# Mutating a minibinder against a pyridoxamine 5'-phosphate oxidase-like protein

The target was a pyridoxamine 5'-phosphate oxidase-like protein from Actinomycetes, and the binder had 83 residues. Nothing was measured: all structures and effects on binding were a model's predictions.

Target: MKLNRAARDLIGKGANATIVTTNPSGTPNVSVVWVALDTTDTGDDILSGHLGEHIKVRNLRQNPHVVLTILDHEHFHGYVRPYLKLTGTAVIEEGGAPQLLTELDRVVGNPDVTFPPADAPPGFIARVHIEKVGGTGPWIP

Starting design: SGKLSDAEVRREVWKILDDMLSKVEDVDIYQQFQYFFTPSKSGEAKPGYPTLDELIEELERQAEVNPEVAPYVERLKAVAAKL

The predicted pose of the binder on its target:
């Protein structure tokens, strides 16, 4: 699925996203990750980089269904701020995490430090194929 | 001896946090904390860095509501005692 301009602009060159995956117990696993937009011939994907096979990576291998939210800190929609909600399925790619995280660090990271370190492992990329766009705001064409 | 260098502390903490992030469903730390902490007991943390003691304190707070974190806190304290 291809995002509209407003959603692309909210993600920009990188964003903080709340990611929700399904634990083996069936409960939600919820955390914040850095995400990037990757535009392909078949649509837009969301990428996150992980330096280890942490529980959220293993969750996506077992159950690829994922939900992401990104808050709009710049605008109001009446009494509330907009948020983008992306629903999709993830594929875990081996390697590439240090390069992705280096690019995201320049955008969303603390400029006083550098992440990841030069000896970071190749890790994993979670590639989310977007199936549904929602939330409050101008995200639907 | 029983003392660890800063580099040895970083390696041991990395292993402990990697194991925790791989096994505990409800832990609230960033993967960046495997790399961004001050291992020294000097208390000279850089802006944006926790010290090892501050990281342990944060995880102790999490262990109060998530007992699965507690064994990792004990392993981290054992590493900190060797500075």
């Amino acid at each position: 699925m291809k995002l509209n301009r407003a959603a692309r602009d909210l993600i920009g060159k990188g964003a903080n996203a709340t990611i929700v995956t399904t634990n083996p117990s069936g409960t939600p696993n919820v955390s914040v990750v850095w995400v990037a937009l990757d535009t392909t011939d078949t649509g837009d994907d969301i990428l996150s980089g992980h330096l280890g096979e942490h529980i959220k990576v293993r969750n996506l291998r077992q159950n690829p269904h994922v939900v992401l939210t990104i808050l709009d800190h710049e605008h109001f929609h009446g009494y509330v701020r907009p948020y983008l909600k992306l629903t999709g399925t993830a594929v875990i790619e081996e390697g590439g995490a240090p390069q992705l995280l280096t690019e995201l660090d320049r955008v969303v990271g603390n400029p006083d430090v550098t992440f990841p370190p030069a000896d970071a492992p190749p890790g994993f990329i979670a590639r989310v194929h977007i199936e549904k766009v929602g939330g409050t705001g101008p995200w639907i064409p | 001896s029983g003392k660890l260098s800063d580099a040895e502390v970083r390696r041991e903490v990395w292993k402990i946090l990697d194991d925790m992030l791989s096994k505990v469903e409800d832990v609230d730390i960033y993967q960046q904390f495997q790399y961004f902490f001050t291992p020294s007991k000097s208390g000279e943390a850089k802006p944006g860095y926790p010290t090892l003691d501050e990281l342990i304190e944060e995880l102790e707070r999490q262990a109060e509501v998530n007992p699965e974190v507690a064994p990792y806190v004990e392993r981290l304290k054992a590493v900190a005692a060797k500075l």

The binder's first helix lay against target E53, H54, I55 and R58, and the following loop reached target N23, S25, N29 and V32. From the second helix, Q31 hydrogen-bonded to the backbone of target G49 and L51, while Q32, Y35 and F36 gathered around target F115. Each design carried binder mutations made on the parent, the best design so far.

## L21Q, S22P, D28E, Y49L

With these mutations, the model judged binding far less likely and found no reliable pose. Binder S22 had hydrogen-bonded to target E53 and R58. Proline lacks its hydroxyl and can distort a helix, a possible but unisolated cause.

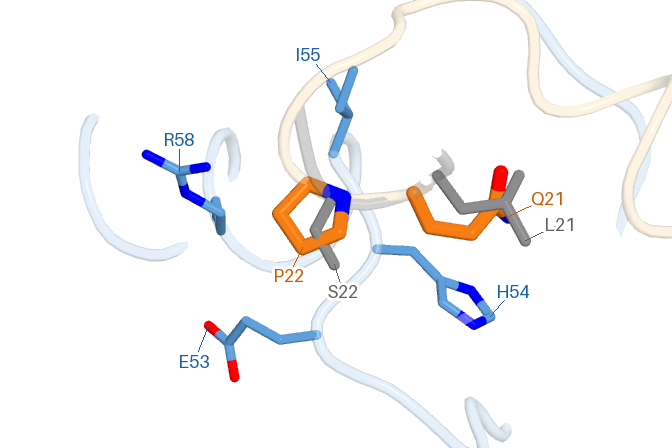
S22P and L21Q near target E53, H54, I55 and R58, with old side chains gray, new ones orange and target residues blue. Throughout, dashed lines are the polar contacts of just the one model drawn; the text goes by what most predictions agree on, which may be fewer bonds.

## K23M, Q31K, Q34D, G48K

This design was far less likely to bind, and its placement was uncertain. Three of the original residues had only grazed the target, but Q31 had bonded to the target backbone. Lysine cannot reproduce an amide's paired donor and acceptor, which may have mattered.

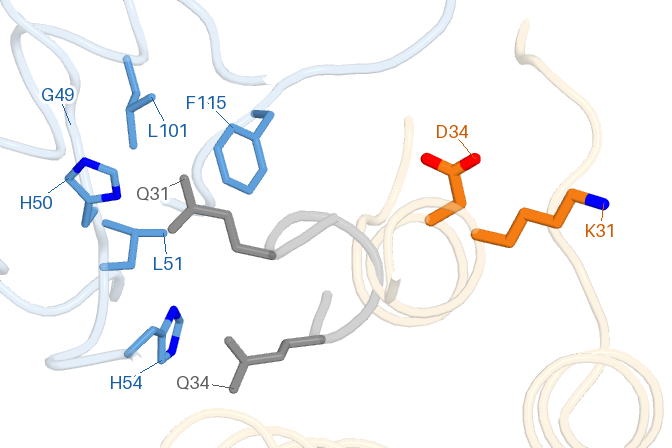
Q31K and Q34D laid onto the parent's pose, near target G49, L51 and H54.

## L21V, E25Y

Predicted binding became far less likely with this pair, and no convincing complex emerged. Binder E25 had occupied a polar patch at target N23, S25 and N29, where tyrosine may fit poorly. Valine also shortened the side chain that had rested on target H54.

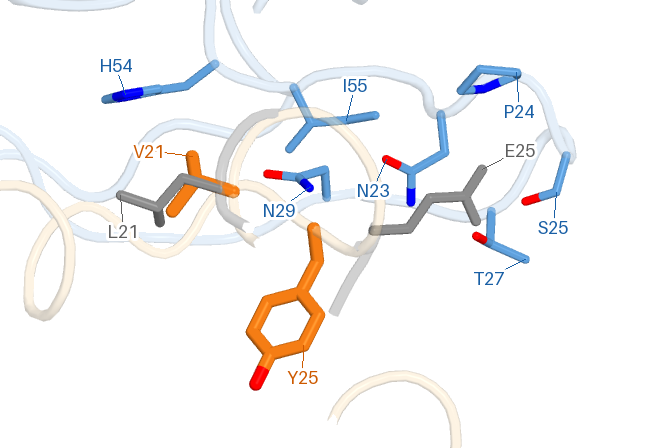
E25Y and L21V laid onto the parent's pose, near target N23, S25, N29 and H54.

## E25F, Y30H, Q32N

The model rated this combination far less likely to bind and could not place it reliably. Phenylalanine offered no side-chain hydrogen bonds to the polar patch. The other mutations shrank residues that had leaned on target V32, W34 and F115, so the cause stayed open.

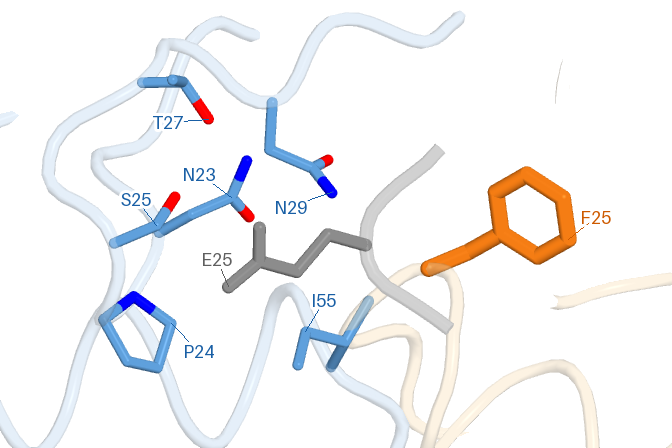
E25F laid onto the parent's pose, near target N23, S25 and N29.

## R11K, F33Q, F36S, S42G

Together these made binding more likely by the model, and the design became the parent. Binder K11 formed a salt bridge with target D119, where arginine had made no lasting contact. S36 gave up phenylalanine's packing on target V113 to F115, but binder W14 reached target P117 and binder Y49 bonded to the target T114 backbone. The smaller residue may have let this loop settle differently.

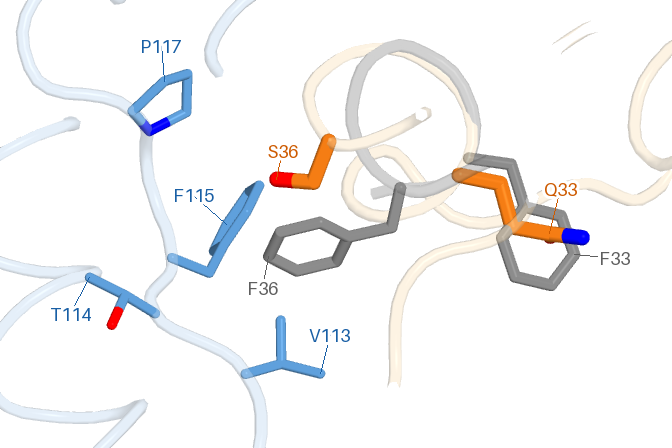
F36S and F33Q with target V113, T114, F115 and P117.

## Y30A, E44S

This pair was more likely to bind, by the model, and was carried forward. Alanine lost tyrosine's packing on target V32, and position 44 stayed out of contact. The contacts did not explain the gain.

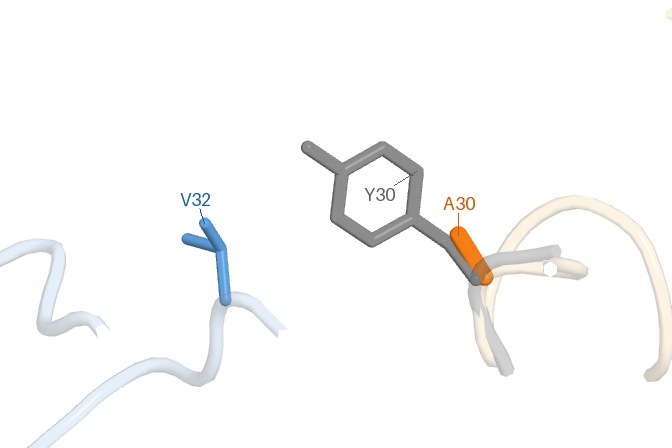
Y30A beside target V32.

## R10L, E25D, G48M

These mutations left the design far less likely to bind in the model. L10 lost the salt bridge that binder R10 now made with target D119. D25 bonded to target N23 and N29 but lost glutamate's contacts with target S25 and I55, suggesting that it was too short.

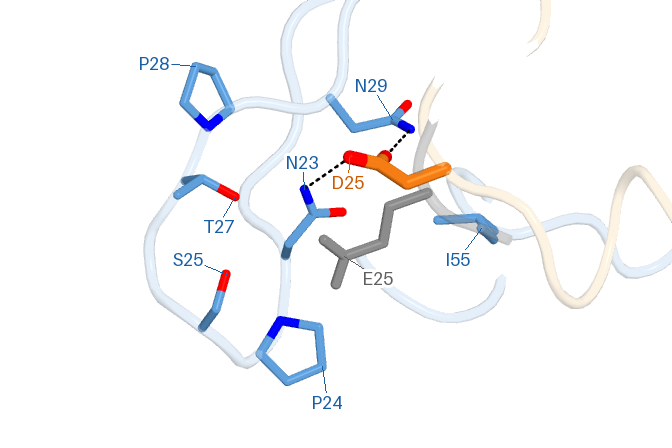
E25D among target N23, S25, N29 and I55.

## R10A, L21Q

The predicted likelihood of binding was about unchanged, and the parent stayed. Q21 preserved leucine's packing on target H54 and its backbone bond to target I55. A10 dropped the bridge to target D119, so its loss alone probably did not explain the previous result.

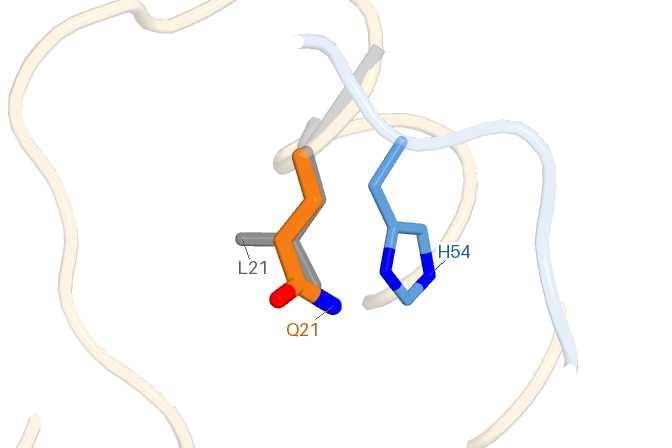
L21Q against target H54.

## L21I, Q31E

Here the model found binding far less likely, and the pose shifted. I21 kept leucine's contacts. E31 abandoned the backbone of target G49 and L51 for contacts that included a salt bridge with target K56. Glutamate lacks glutamine's side-chain donor, and the new bridge may have been a poor substitute.

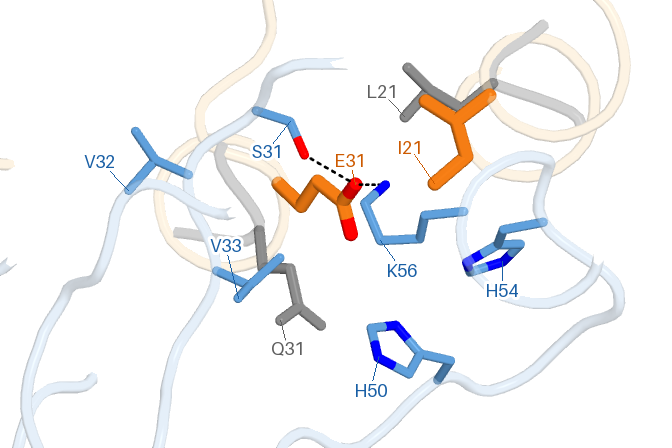
Q31E and L21I near target S31, V32, V33 and K56, with the parent laid onto the new pose.

## W14Y, L21K, E25D

This trio was less likely to bind, according to the model. Y14 hydrogen-bonded to target D119 but lost tryptophan's packing on target P117, and binder K11 lost its salt bridge. D25 again missed target S25 and I55, while K21 retained leucine's contacts. Either set of losses could have contributed.

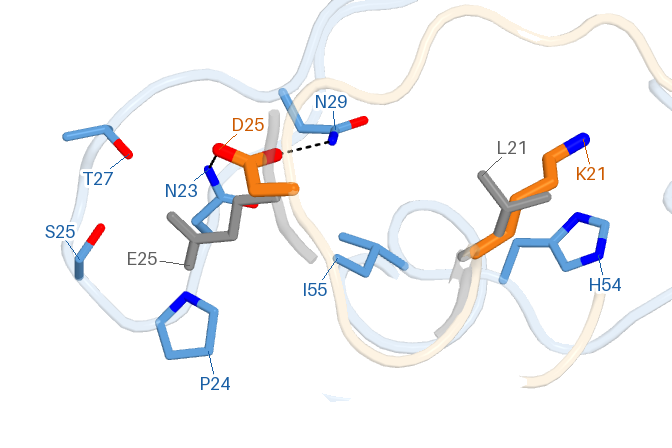
E25D and L21K near target N23, N29, H54 and I55.

## G2E, E58M

The model made this design more likely to bind, and it became the parent. Neither position held a lasting target contact before or after, so any effect was presumably indirect.

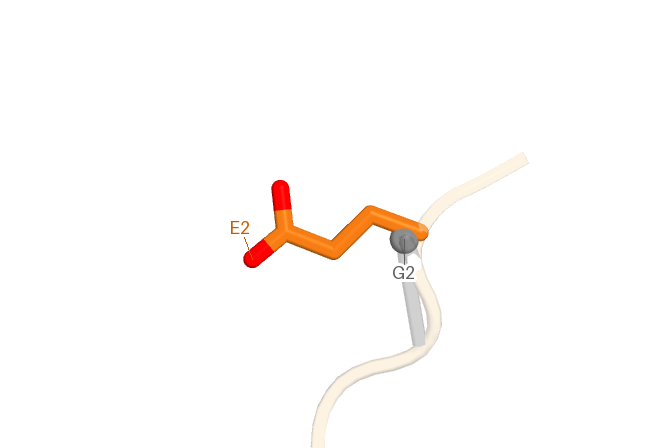
G2E, with the parent laid onto the new pose and no target residue close enough to draw.

## D18Q, V24Y, Y35H

Binding was far less likely by the model, with no dependable pose. Binder D18 had hydrogen-bonded to target H54, and binder Y35 had packed on target W34 and F115. Histidine's smaller, more polar ring may suit those aromatics less well, though its effect was not isolated.

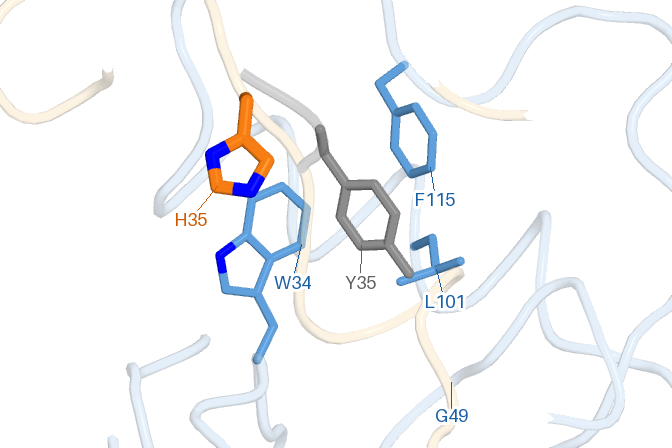
Y35H laid onto the parent's pose, near target W34 and F115.

## L21M, E25R, D28E, T38P

These changes lowered the predicted likelihood of binding. M21 kept leucine's contacts, and E28 and P38 only brushed the target. R25 held on to target N23 and added target N29, I55 and N59, so lost contacts did not explain the decline. The reversed charge was one possibility.

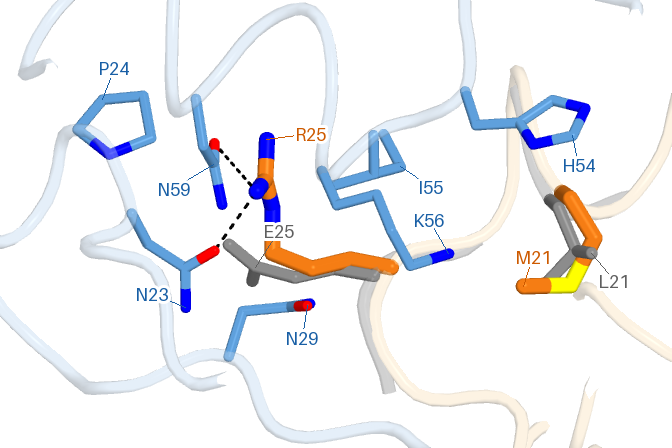
E25R and L21M near target N23, N29, H54, I55 and N59.

## K11A, L21Q

By the model, this pair was about as likely to bind as the parent and was not kept. Q21 again behaved like leucine. A11 lost the bridge to target D119, and binder S22 lost its bond to target E53, suggesting that neither was essential.

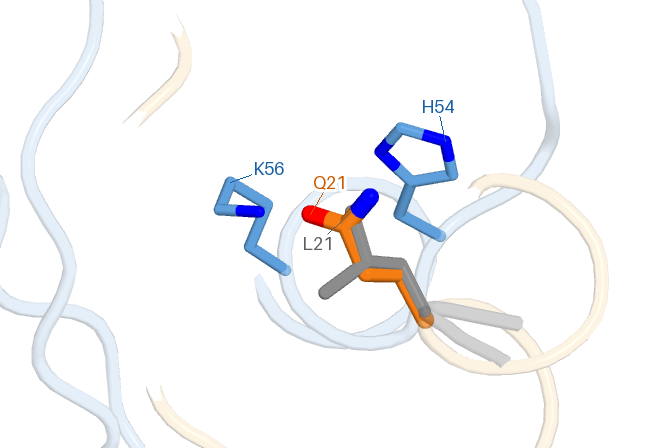
L21Q near target H54 and K56.

## D26G, A30M, Q31E

This design came out far less likely to bind in the model. M30 packed on target V32, as A30 now did. Binder Q31 had by this stage bonded to the backbone of target V32, W34 and G49. E31 lost all of these, facing target H50, H54 and K56, and binder W14 left target V113 and F115. Again, a salt bridge seemed not to replace the amide's bonds.

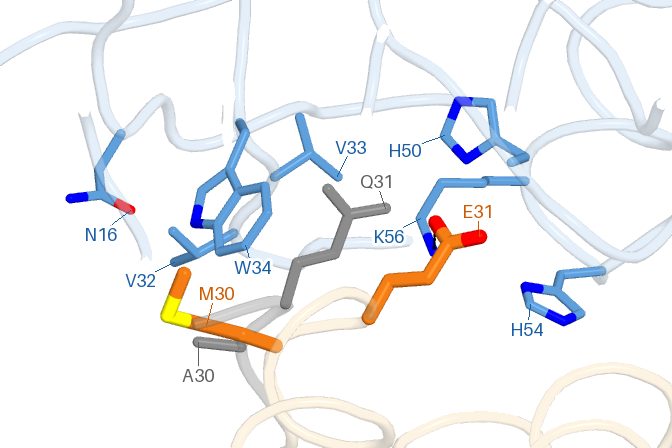
Q31E and A30M near target V32, W34, H50, H54 and K56.

## L21W, S22N, V27F

The model found this combination more likely to bind, and it became the parent. W21 kept leucine's contacts and also reached target S31, so its broad ring may have filled spare room. N22 retained the backbone bond to target R58 but not the bond to target E53, and F27 made no lasting contact. Binder S36 and P39 gained packing on target G109 and D112, respectively.

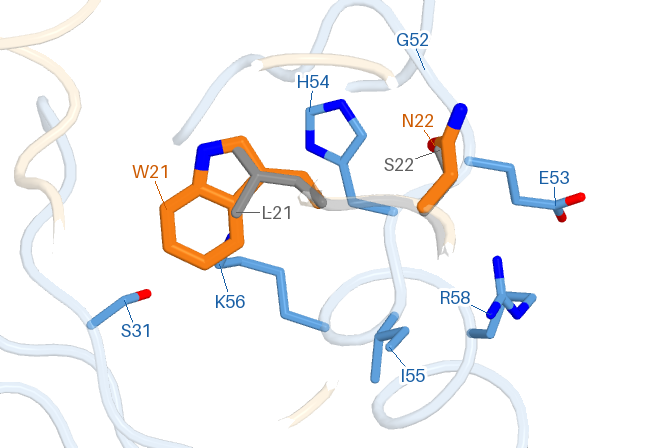
L21W and S22N near target S31, E53, H54, I55 and R58.

## E25K, Q32R

With this pair, binding was far less likely by the model, and the pose was unresolved. Binder Q32 had bonded to target N16 and packed on target W34, where arginine may have been too long. Lysine also reversed the charge beside target N23.

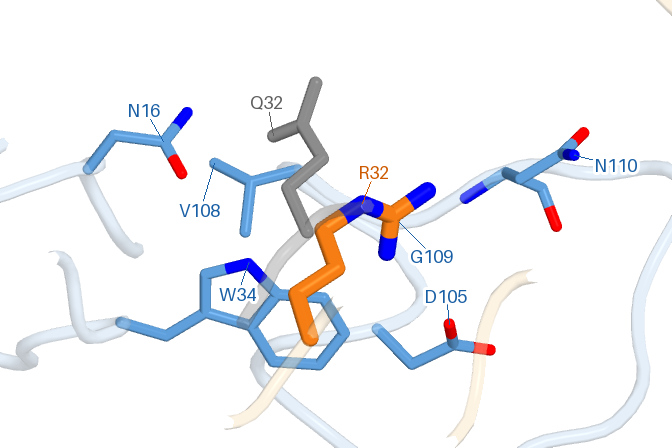
Q32R laid onto the parent's pose, near target N16 and W34.

## The final design

The best design came from L21W, S22N and V27F and also carried G2E, R11K, Y30A, F33Q, F36S, S42G, E44S and E58M. By the model, it was far more likely to bind than the start, with a confidently predicted interface.

Final design: SEKLSDAEVRKEVWKILDDMWNKVEDFDIAQQQQYSFTPSKGGSAKPGYPTLDELIEMLERQAEVNPEVAPYVERLKAVAAKL

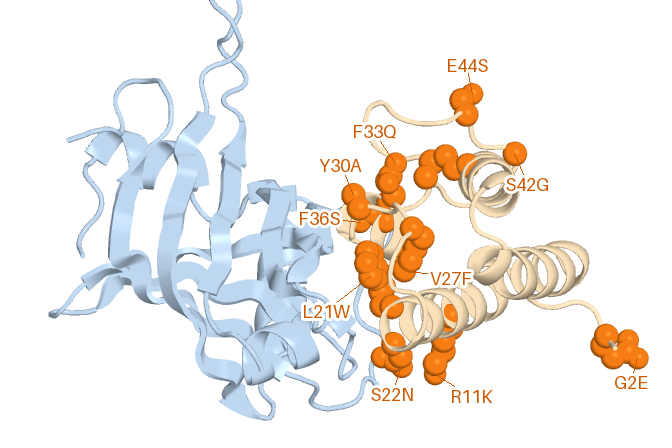
The final complex, with the target pale blue, the binder pale orange and mutated side chains as orange spheres.

## What the target wants

The predictions favored glutamine at binder position 31, bonding to the target backbone around V32, W34 and G49, and glutamate at 25, beside target N23, N29 and I55. They also favored keeping binder Q32 and Y35 against target W34, W14 on target V113, F115 and P117, and D18 at target H54. Every design altering these positions fared worse, though always with other mutations present.

Binder position 21 tolerated glutamine, and the best design placed tryptophan there against target H54 and S31. Small residues were compatible with positions 30 and 36, with S36 bonding to target N110. Either salt bridge to target D119 seemed dispensable.

The predictions argued against charged residues at binder position 31, against shortened, aromatic or positive side chains at 25 and, more tentatively, against proline at 22.